# Fitting a minibinder to the strands of a DUF4160 protein

How can one small protein cover exposed hydrophobic side chains while satisfying the charged groups beside them? Nonpolar surfaces gain from shedding water, but a charge that loses water needs a replacement partner. The strands and loops of our target, a bacterial DUF4160 domain-containing protein, present both kinds of surface to a 67-residue minibinder.

Target sequence: MPTVFQIGPYRFLFYASDGDEPIHIHVKREDNMAKFWIHPIRLAFNIGFSPHELRDIEKLIEENKTHVERKWNEFFGRC

Starting binder: MKIAEVVRLLVRKLKLSPRKALKYAREMLREARGEPQVIEIEGRRYIYMIDAEGEAYLAPAEAAQAA

The predicted pose of the binder on its target:
């Protein structure tokens, strides 16, 4: 699956195997990766991001929540 | 090849010898489930993931409660 979107150094993406889980998004930068649930927005796990980065990432997800929801439905069978 | 990428990550990020890096990379790939997992490397705990594209992510596990 390709990148859903990229903002600055952060790539936001879905993995194909995740369609049966609640809506979420992965974010990666270099060797770091995190997963956030969307309903509500909440960190699921973090590999390597600092607390400052996690807060910045959460804000980016909040600002793009509707786009994430639209793309999730597009990729996982709402269309 | 996925194992070479994991070996390189371990050497770069943890400064392991190539031989130790290979040992741990084999374990990480053998046990990989596409989700976060814990491995102990040289007395320290790390969280890692091998994603569906074969890319590896690794960081120290949260600081121990030993203080």
């Amino acid at each position: 699956m390709p990148t859903v979107f990229q903002i600055g150094p952060y790539r936001f993406l879905f993995y194909a195997s995740d369609g049966d889980e609640p809506i979420h998004i992965h974010v990666k930068r270099e060797d770091n990766m995190a997963k956030f649930w969307i309903h509500p927005i909440r960190l699921a796990f973090n590999i390597g991001f600092s607390p400052h980065e996690l807060r910045d990432i959460e804000k980016l997800i909040e600002e793009n929540k509707t786009h994430v929801e639209r793309k999730w439905n597009e990729f996982f069978g709402r269309c | 090849m996925k194992i070479a990428e994991v070996v390189r990550l371990l050497v770069r990020k943890l400064k392991l010898s190539p031989r130790k890096a290979l040992k741990y990379a084999r374990e990480m790939l053998r046990e990989a489930r596409g989700e976060p997992q814990v491995i102990e490397i040289e007395g320290r705990r790390y969280i890692y993931m091998i994603d569906a594209e074969g890319e590896a992510y690794l960081a120290p596990a949260e600081a121990a409660q030993a203080a």

Every structure and every verdict on binding here comes from computation, not from experiment.

At the start, binder Pro36 and Met49 rest on target Phe45, while binder Ile47, Tyr57 and Ala59 meet the target's own Ile47. Binder Asp51 hydrogen-bonds to target Tyr15, and binder Arg12 and Glu55 form salt bridges with target Asp31 and Lys28, respectively. Each step makes substitutions in the working design, the best binder so far.

## The binder's strands and their surroundings

Problem: Is the interaction with the target likely to be reinforced by D51Y+Y57V?

Solution: No, it is likely to be severely undermined, and no reliable complex emerges. Binder Tyr57 normally hydrogen-bonds to target Lys28 and lies across Asp31, Asn32, Met33 and Ile47. Valine lacks that reach and the hydroxyl, though replacing binder Asp51 may also contribute.

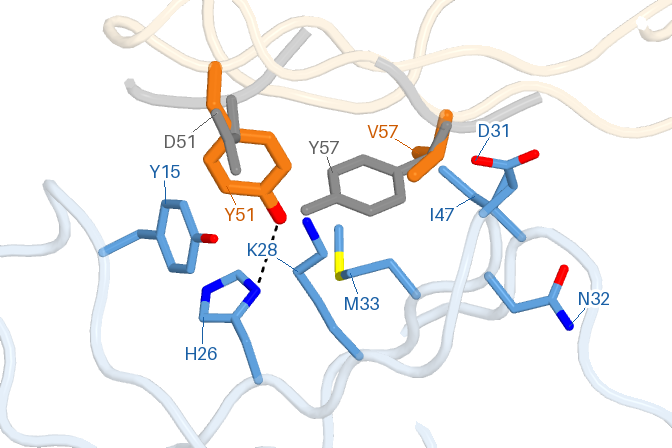
D51Y+Y57V near target Tyr15, Lys28 and Met33, with old side chains gray, new ones orange and target residues blue. These views use one predicted model apiece and draw its polar contacts as dashes; some don't hold up in repeat predictions, and the text doesn't count them.

Problem: Is predicted binding lower or higher after A66L?

Solution: Neither; it is essentially the same, so the substitution is dropped. Binder Ala66 has no stable contact, and leucine only grazes target Ala44 and Phe45. Backbone hydrogen bonds appear from binder Gln65 and Ala67 to target Asn46 and Ala44, without evident benefit.

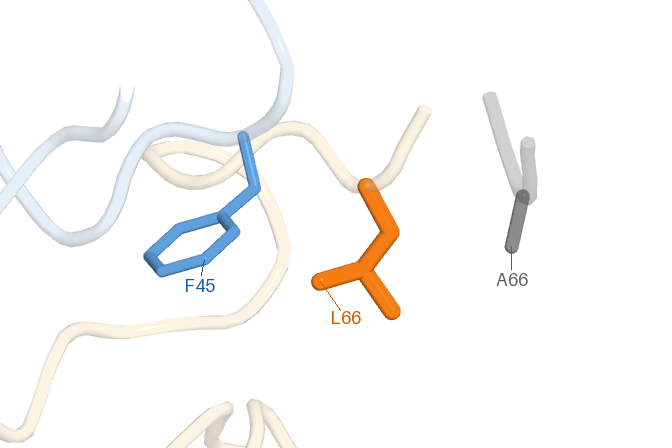
A66L beside target Phe45, with the old binder overlaid on the new pose.

Problem: Could L9F+M49E+A59R cost the binder some of its grip?

Solution: Yes, the predicted grip loosens drastically, leaving no trustworthy pose. The original side chains touch target Asp31, Phe45 and Ile47, respectively. Placing charges against the two hydrophobic partners is a plausible cause, but the three effects cannot be separated.

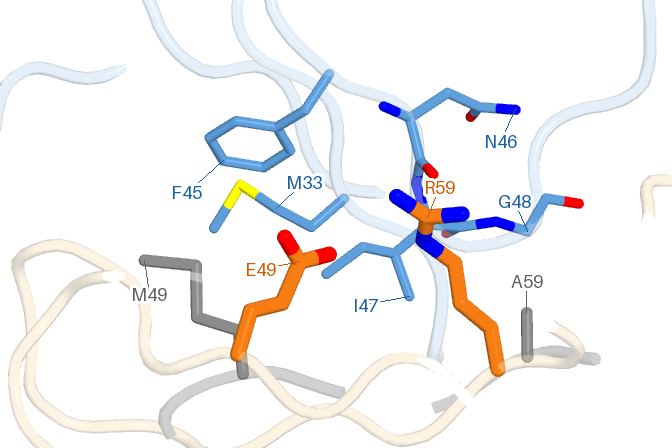
M49E+A59R overlaid on the earlier pose, near target Phe45 and Ile47.

Problem: Is P36Y+A59M likely to reinforce the interaction?

Solution: No, it probably weakens it greatly, and the binder cannot be placed with confidence. Binder Pro36 and Ala59 are compact residues against target Phe45 and Ile47, so larger ones may not fit.

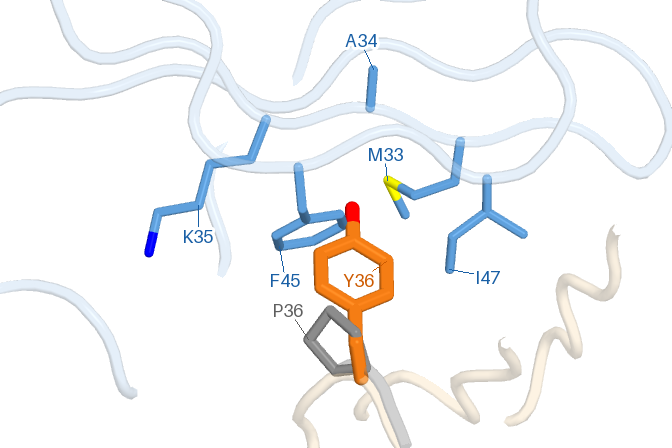
P36Y overlaid on the earlier pose, near target Met33, Phe45 and Ile47.

Problem: Does computed binding fall or rise with A52R+E55W?

Solution: It falls. Binder Arg52 leans on target Tyr15, which alanine only brushes, and hydrogen-bonds to target Ser17. Tryptophan, however, forfeits binder Glu55's salt bridge to target Lys28. That loss may outweigh the gains, even though binder Asp51 now pairs with the lysine.

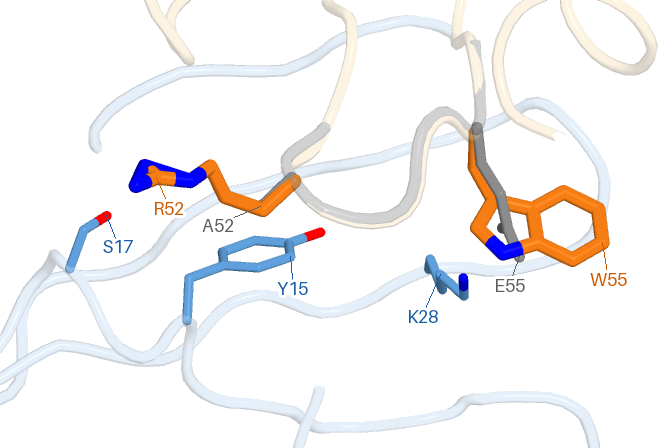
A52R+E55W with target Tyr15, Ser17 and Lys28.

Problem: Could L9I+L14F+I47Y loosen the binder's hold?

Solution: Yes, the modelled hold is far weaker, with no dependable pose. Beforehand, binder Leu9 touches target Asp31, binder Ile47 meets target Ile47, and binder Leu14 has no lasting contact. Tyrosine might crowd the interface, or the helix substitutions might disturb the fold.

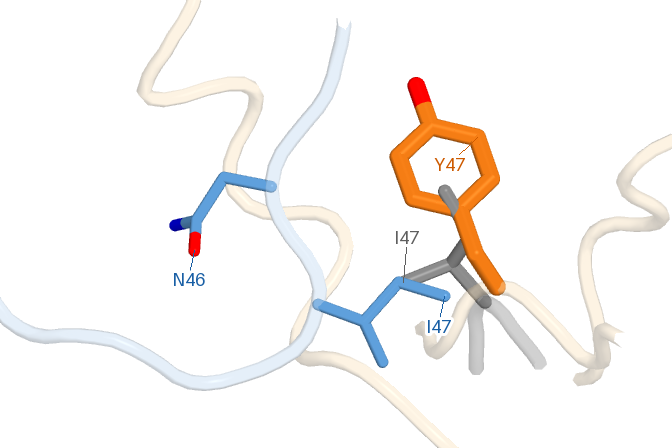
I47Y overlaid on the earlier pose, beside target Asn46 and Ile47.

## From target Tyr15 across to Ile47

Problem: Is the interaction likely to be reinforced by M49Y+A52P+Q65F?

Solution: Yes, it is likely reinforced, and all three enter the working design. Binder Tyr49 spans target Met33, Phe45 and Ile47, where methionine engages only Phe45. Binder Pro52 settles against target Tyr15 more fully than alanine, while position 65 still lacks a steady partner. Broader nonpolar coverage may explain the gain, though no substitution can claim it alone.

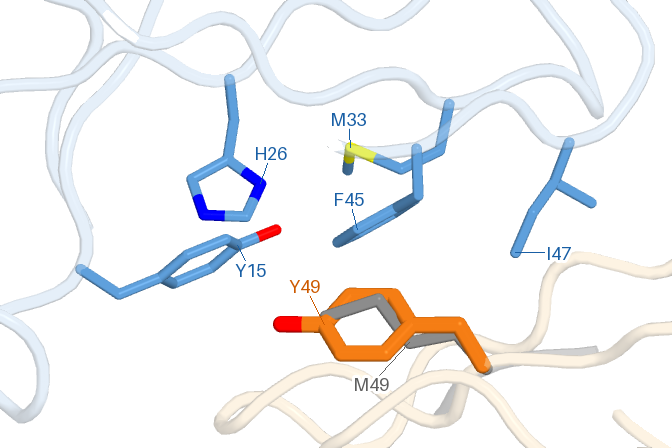
M49Y with target Met33, Phe45 and Ile47.

Problem: Is expected binding lower or higher after L58Y?

Solution: Lower. Binder Leu58 skims target Asp31 and Ile47, and tyrosine skims only the latter. Binder Lys13 even gains a salt bridge to target Asp31, so the contacts do not explain the decline.

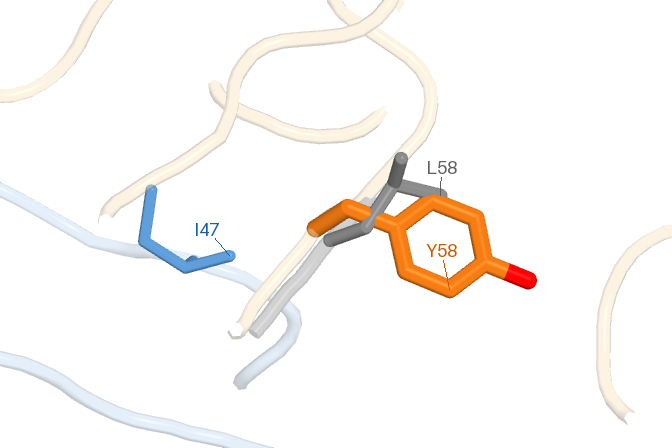
L58Y beside target Ile47.

Problem: Could D51I cost the binder some grip?

Solution: Yes, the predicted grip loosens. Isoleucine still touches target Tyr15 but cannot hydrogen-bond to it, and binder Ile47 and Pro52 lose their packing. New hydrogen bonds from binder Glu53 and Glu55, to the target's Ala16 backbone and Tyr15, apparently fail to compensate.

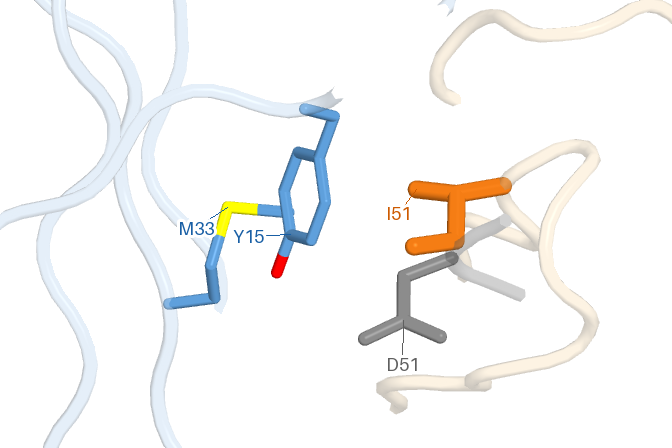
D51I with target Tyr15 and Met33.

Problem: Is D51H+A59L likely to strengthen the interaction?

Solution: No, it is likely much weaker, and no convincing complex forms. Histidine changes the hydrogen-bond partner of target Tyr15, and leucine adds bulk against target Ile47. Either could be responsible.

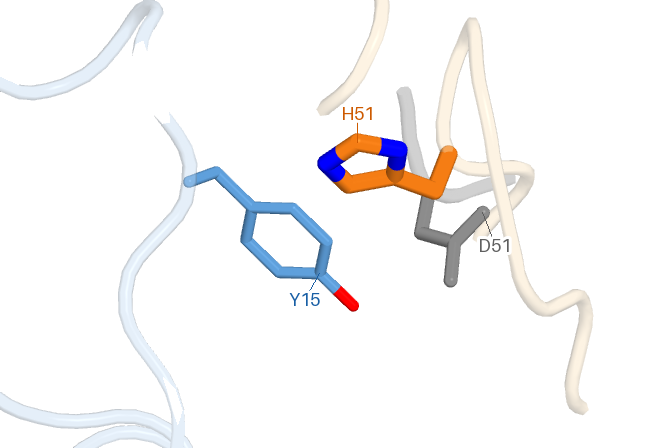
D51H overlaid on the earlier pose, beside target Tyr15.

Problem: Is predicted binding lower or higher after Y49V?

Solution: Lower. Valine touches the same target residues as tyrosine: Met33, Phe45 and Ile47. The partners alone cannot explain the drop, but a broad ring probably covers them better than a short, branched side chain.

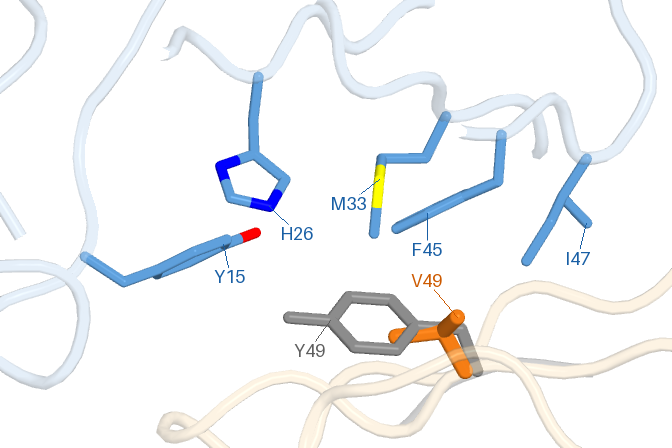
Y49V with target Met33, Phe45 and Ile47.

Problem: Could I47F+D51I weaken the binder's grip?

Solution: Yes, the computed grip loosens sharply. Target Tyr15 again loses its hydrogen bond from binder position 51 and its contact with binder Pro52, while the new phenylalanine scarcely meets target Ile47. Since D51I alone does less harm, I47F appears to add to the damage.

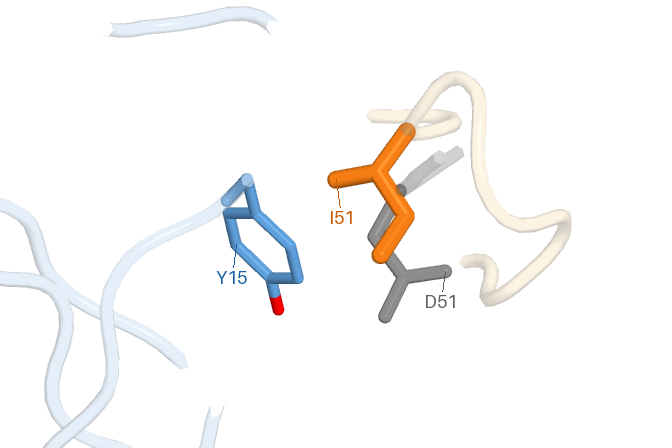
D51I beside target Tyr15.

Problem: Is the interaction likely to be reinforced by P52A+Y57L?

Solution: No, it is likely badly undermined, and the pose becomes uncertain. Alanine at binder position 52 supports a complex in the starting design, so suspicion falls on the leucine. It cannot reproduce tyrosine's hydrogen bond to target Lys28, although losing proline's contact with target Tyr15 may matter too.

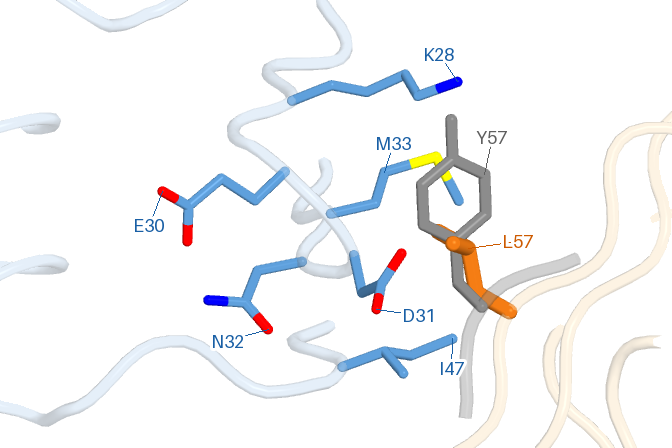
Y57L with target Lys28, Asp31, Asn32, Met33 and Ile47.

Problem: Does modelled binding fall or rise with D51E+E55W?

Solution: It falls steeply, with no reliable pose. Tryptophan again removes the acid facing target Lys28. With A52R+E55W, binder Asp51 takes over that pairing; perhaps the longer glutamate cannot serve both Lys28 and Tyr15 on the target.

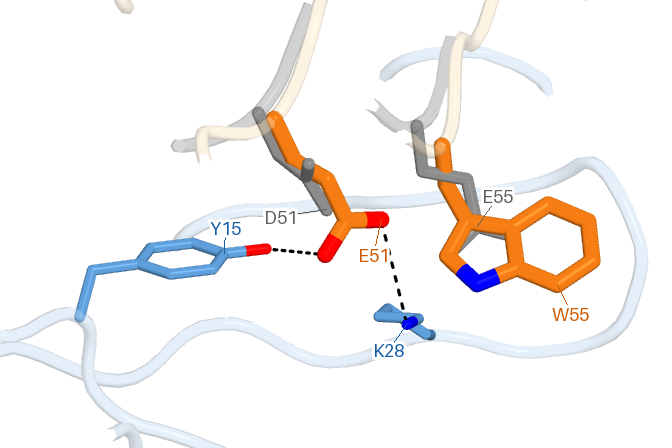
D51E+E55W with target Tyr15 and Lys28.

## Along the target's Phe45 strand

Problem: Could L58I cost the binder some of its grip?

Solution: No, the predicted grip tightens, and Ile58 joins the working design. Like leucine, it only brushes target Ile47, and binder Ile47 actually loses its packing there. The contacts offer no explanation, though isoleucine's branching near the backbone generally suits a strand.

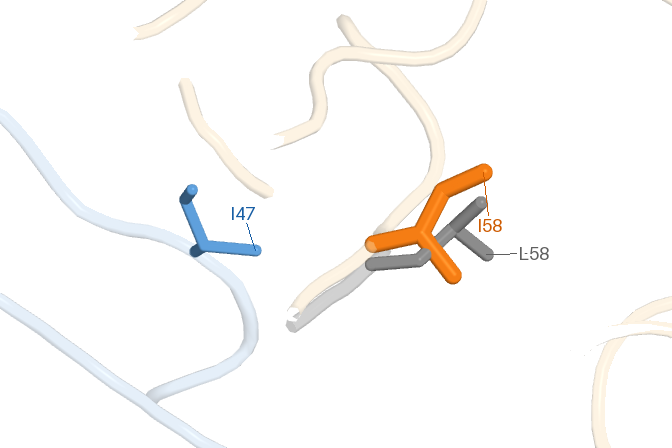
L58I beside target Ile47.

Problem: Is Y49K likely to reinforce the interaction?

Solution: No, a large loss is predicted, with no credible placement of the binder. Lysine replaces the ring covering target Met33, Phe45 and Ile47, and its charge is presumably costly to bury there.

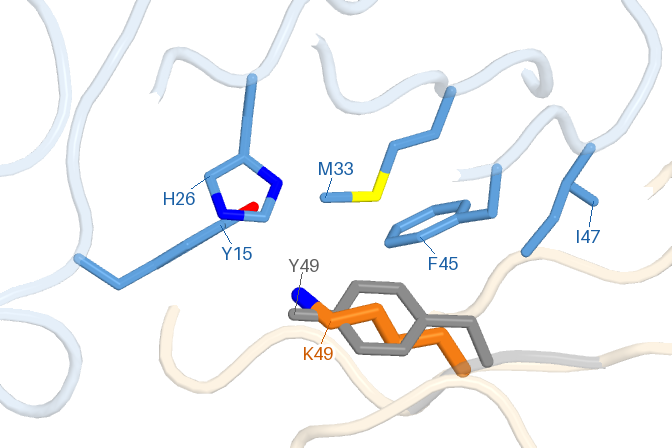
Y49K with target Met33, Phe45 and Ile47.

Problem: Is computed binding lower or higher after I47G+A66L?

Solution: Higher, and both are carried forward. Each position touches the target only lightly, before and after. Elsewhere, binder Ala63 gains a backbone hydrogen bond with target Gly48, and binder Phe65 settles on target Leu43 and Ala44, although binder Tyr49 leaves target Ile47. A66L alone is neutral in the starting design, so glycine may make room for the binder's final strand, but its effect is not isolated.

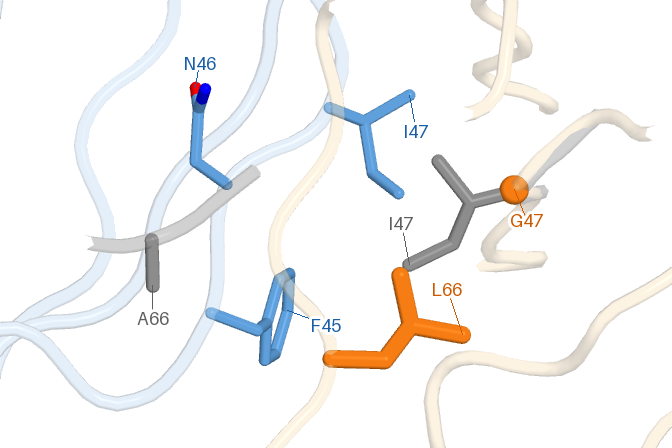
I47G+A66L near target Phe45, Asn46 and Ile47, with the old binder overlaid on the new pose.

Problem: Could P36L loosen the binder's hold?

Solution: Yes, the expected hold weakens greatly. Leucine keeps proline's contact with target Phe45 and adds Ile47. Binder Phe65 shifts from target Ala44 to Asn46, and binder Ala67 gains packing and a backbone hydrogen bond with target Ala44. These contacts do not account for the loss; proline's rigidity may support the binder's loop.

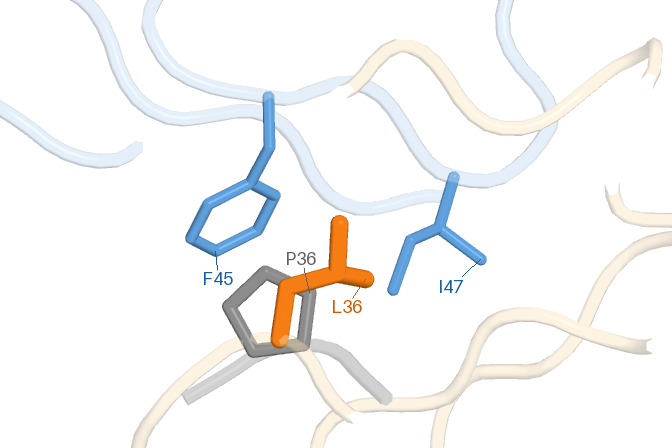
P36L with target Phe45 and Ile47.

## The whole interface

The best design carries I47G+M49Y+A52P+L58I+Q65F+A66L. It is predicted to bind far better than the start, with a confidently modelled interface.

Final binder: MKIAEVVRLLVRKLKLSPRKALKYAREMLREARGEPQVIEIEGRRYGYYIDPEGEAYIAPAEAAFLA

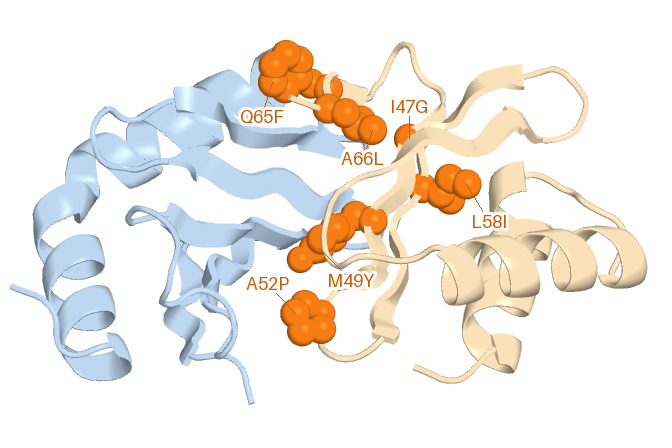
The final complex, with the target pale blue, the binder pale orange and side chains that differ from the start as orange spheres.

What does this target want? On its hydrophobic patch of Met33, Phe45 and Ile47, the predictions favor tyrosines at binder positions 49 and 57, flanked by compact Pro36 and Ala59. They also favor a final strand lying along the target's edge, with binder Ala63 and Phe65 making backbone hydrogen bonds to target Gly48 and Asn46. Binder Ile58, and Gly47 paired with Leu66, seem to help indirectly.

At the polar border, the favored design offers Asp51 and Pro52 to target Tyr15, Glu55 and the Tyr57 hydroxyl to target Lys28, and Arg12 to target Asp31. Support is firmest for binder positions 36, 49, 51 and 58, each varied alone.

In the binder, the predictions argue against charge at 49, leucine at 36, tyrosine at 58 and losing aspartate at 51. Less directly, they discourage aromatic bulk at 47, large residues at 59, and giving up either partner of target Lys28.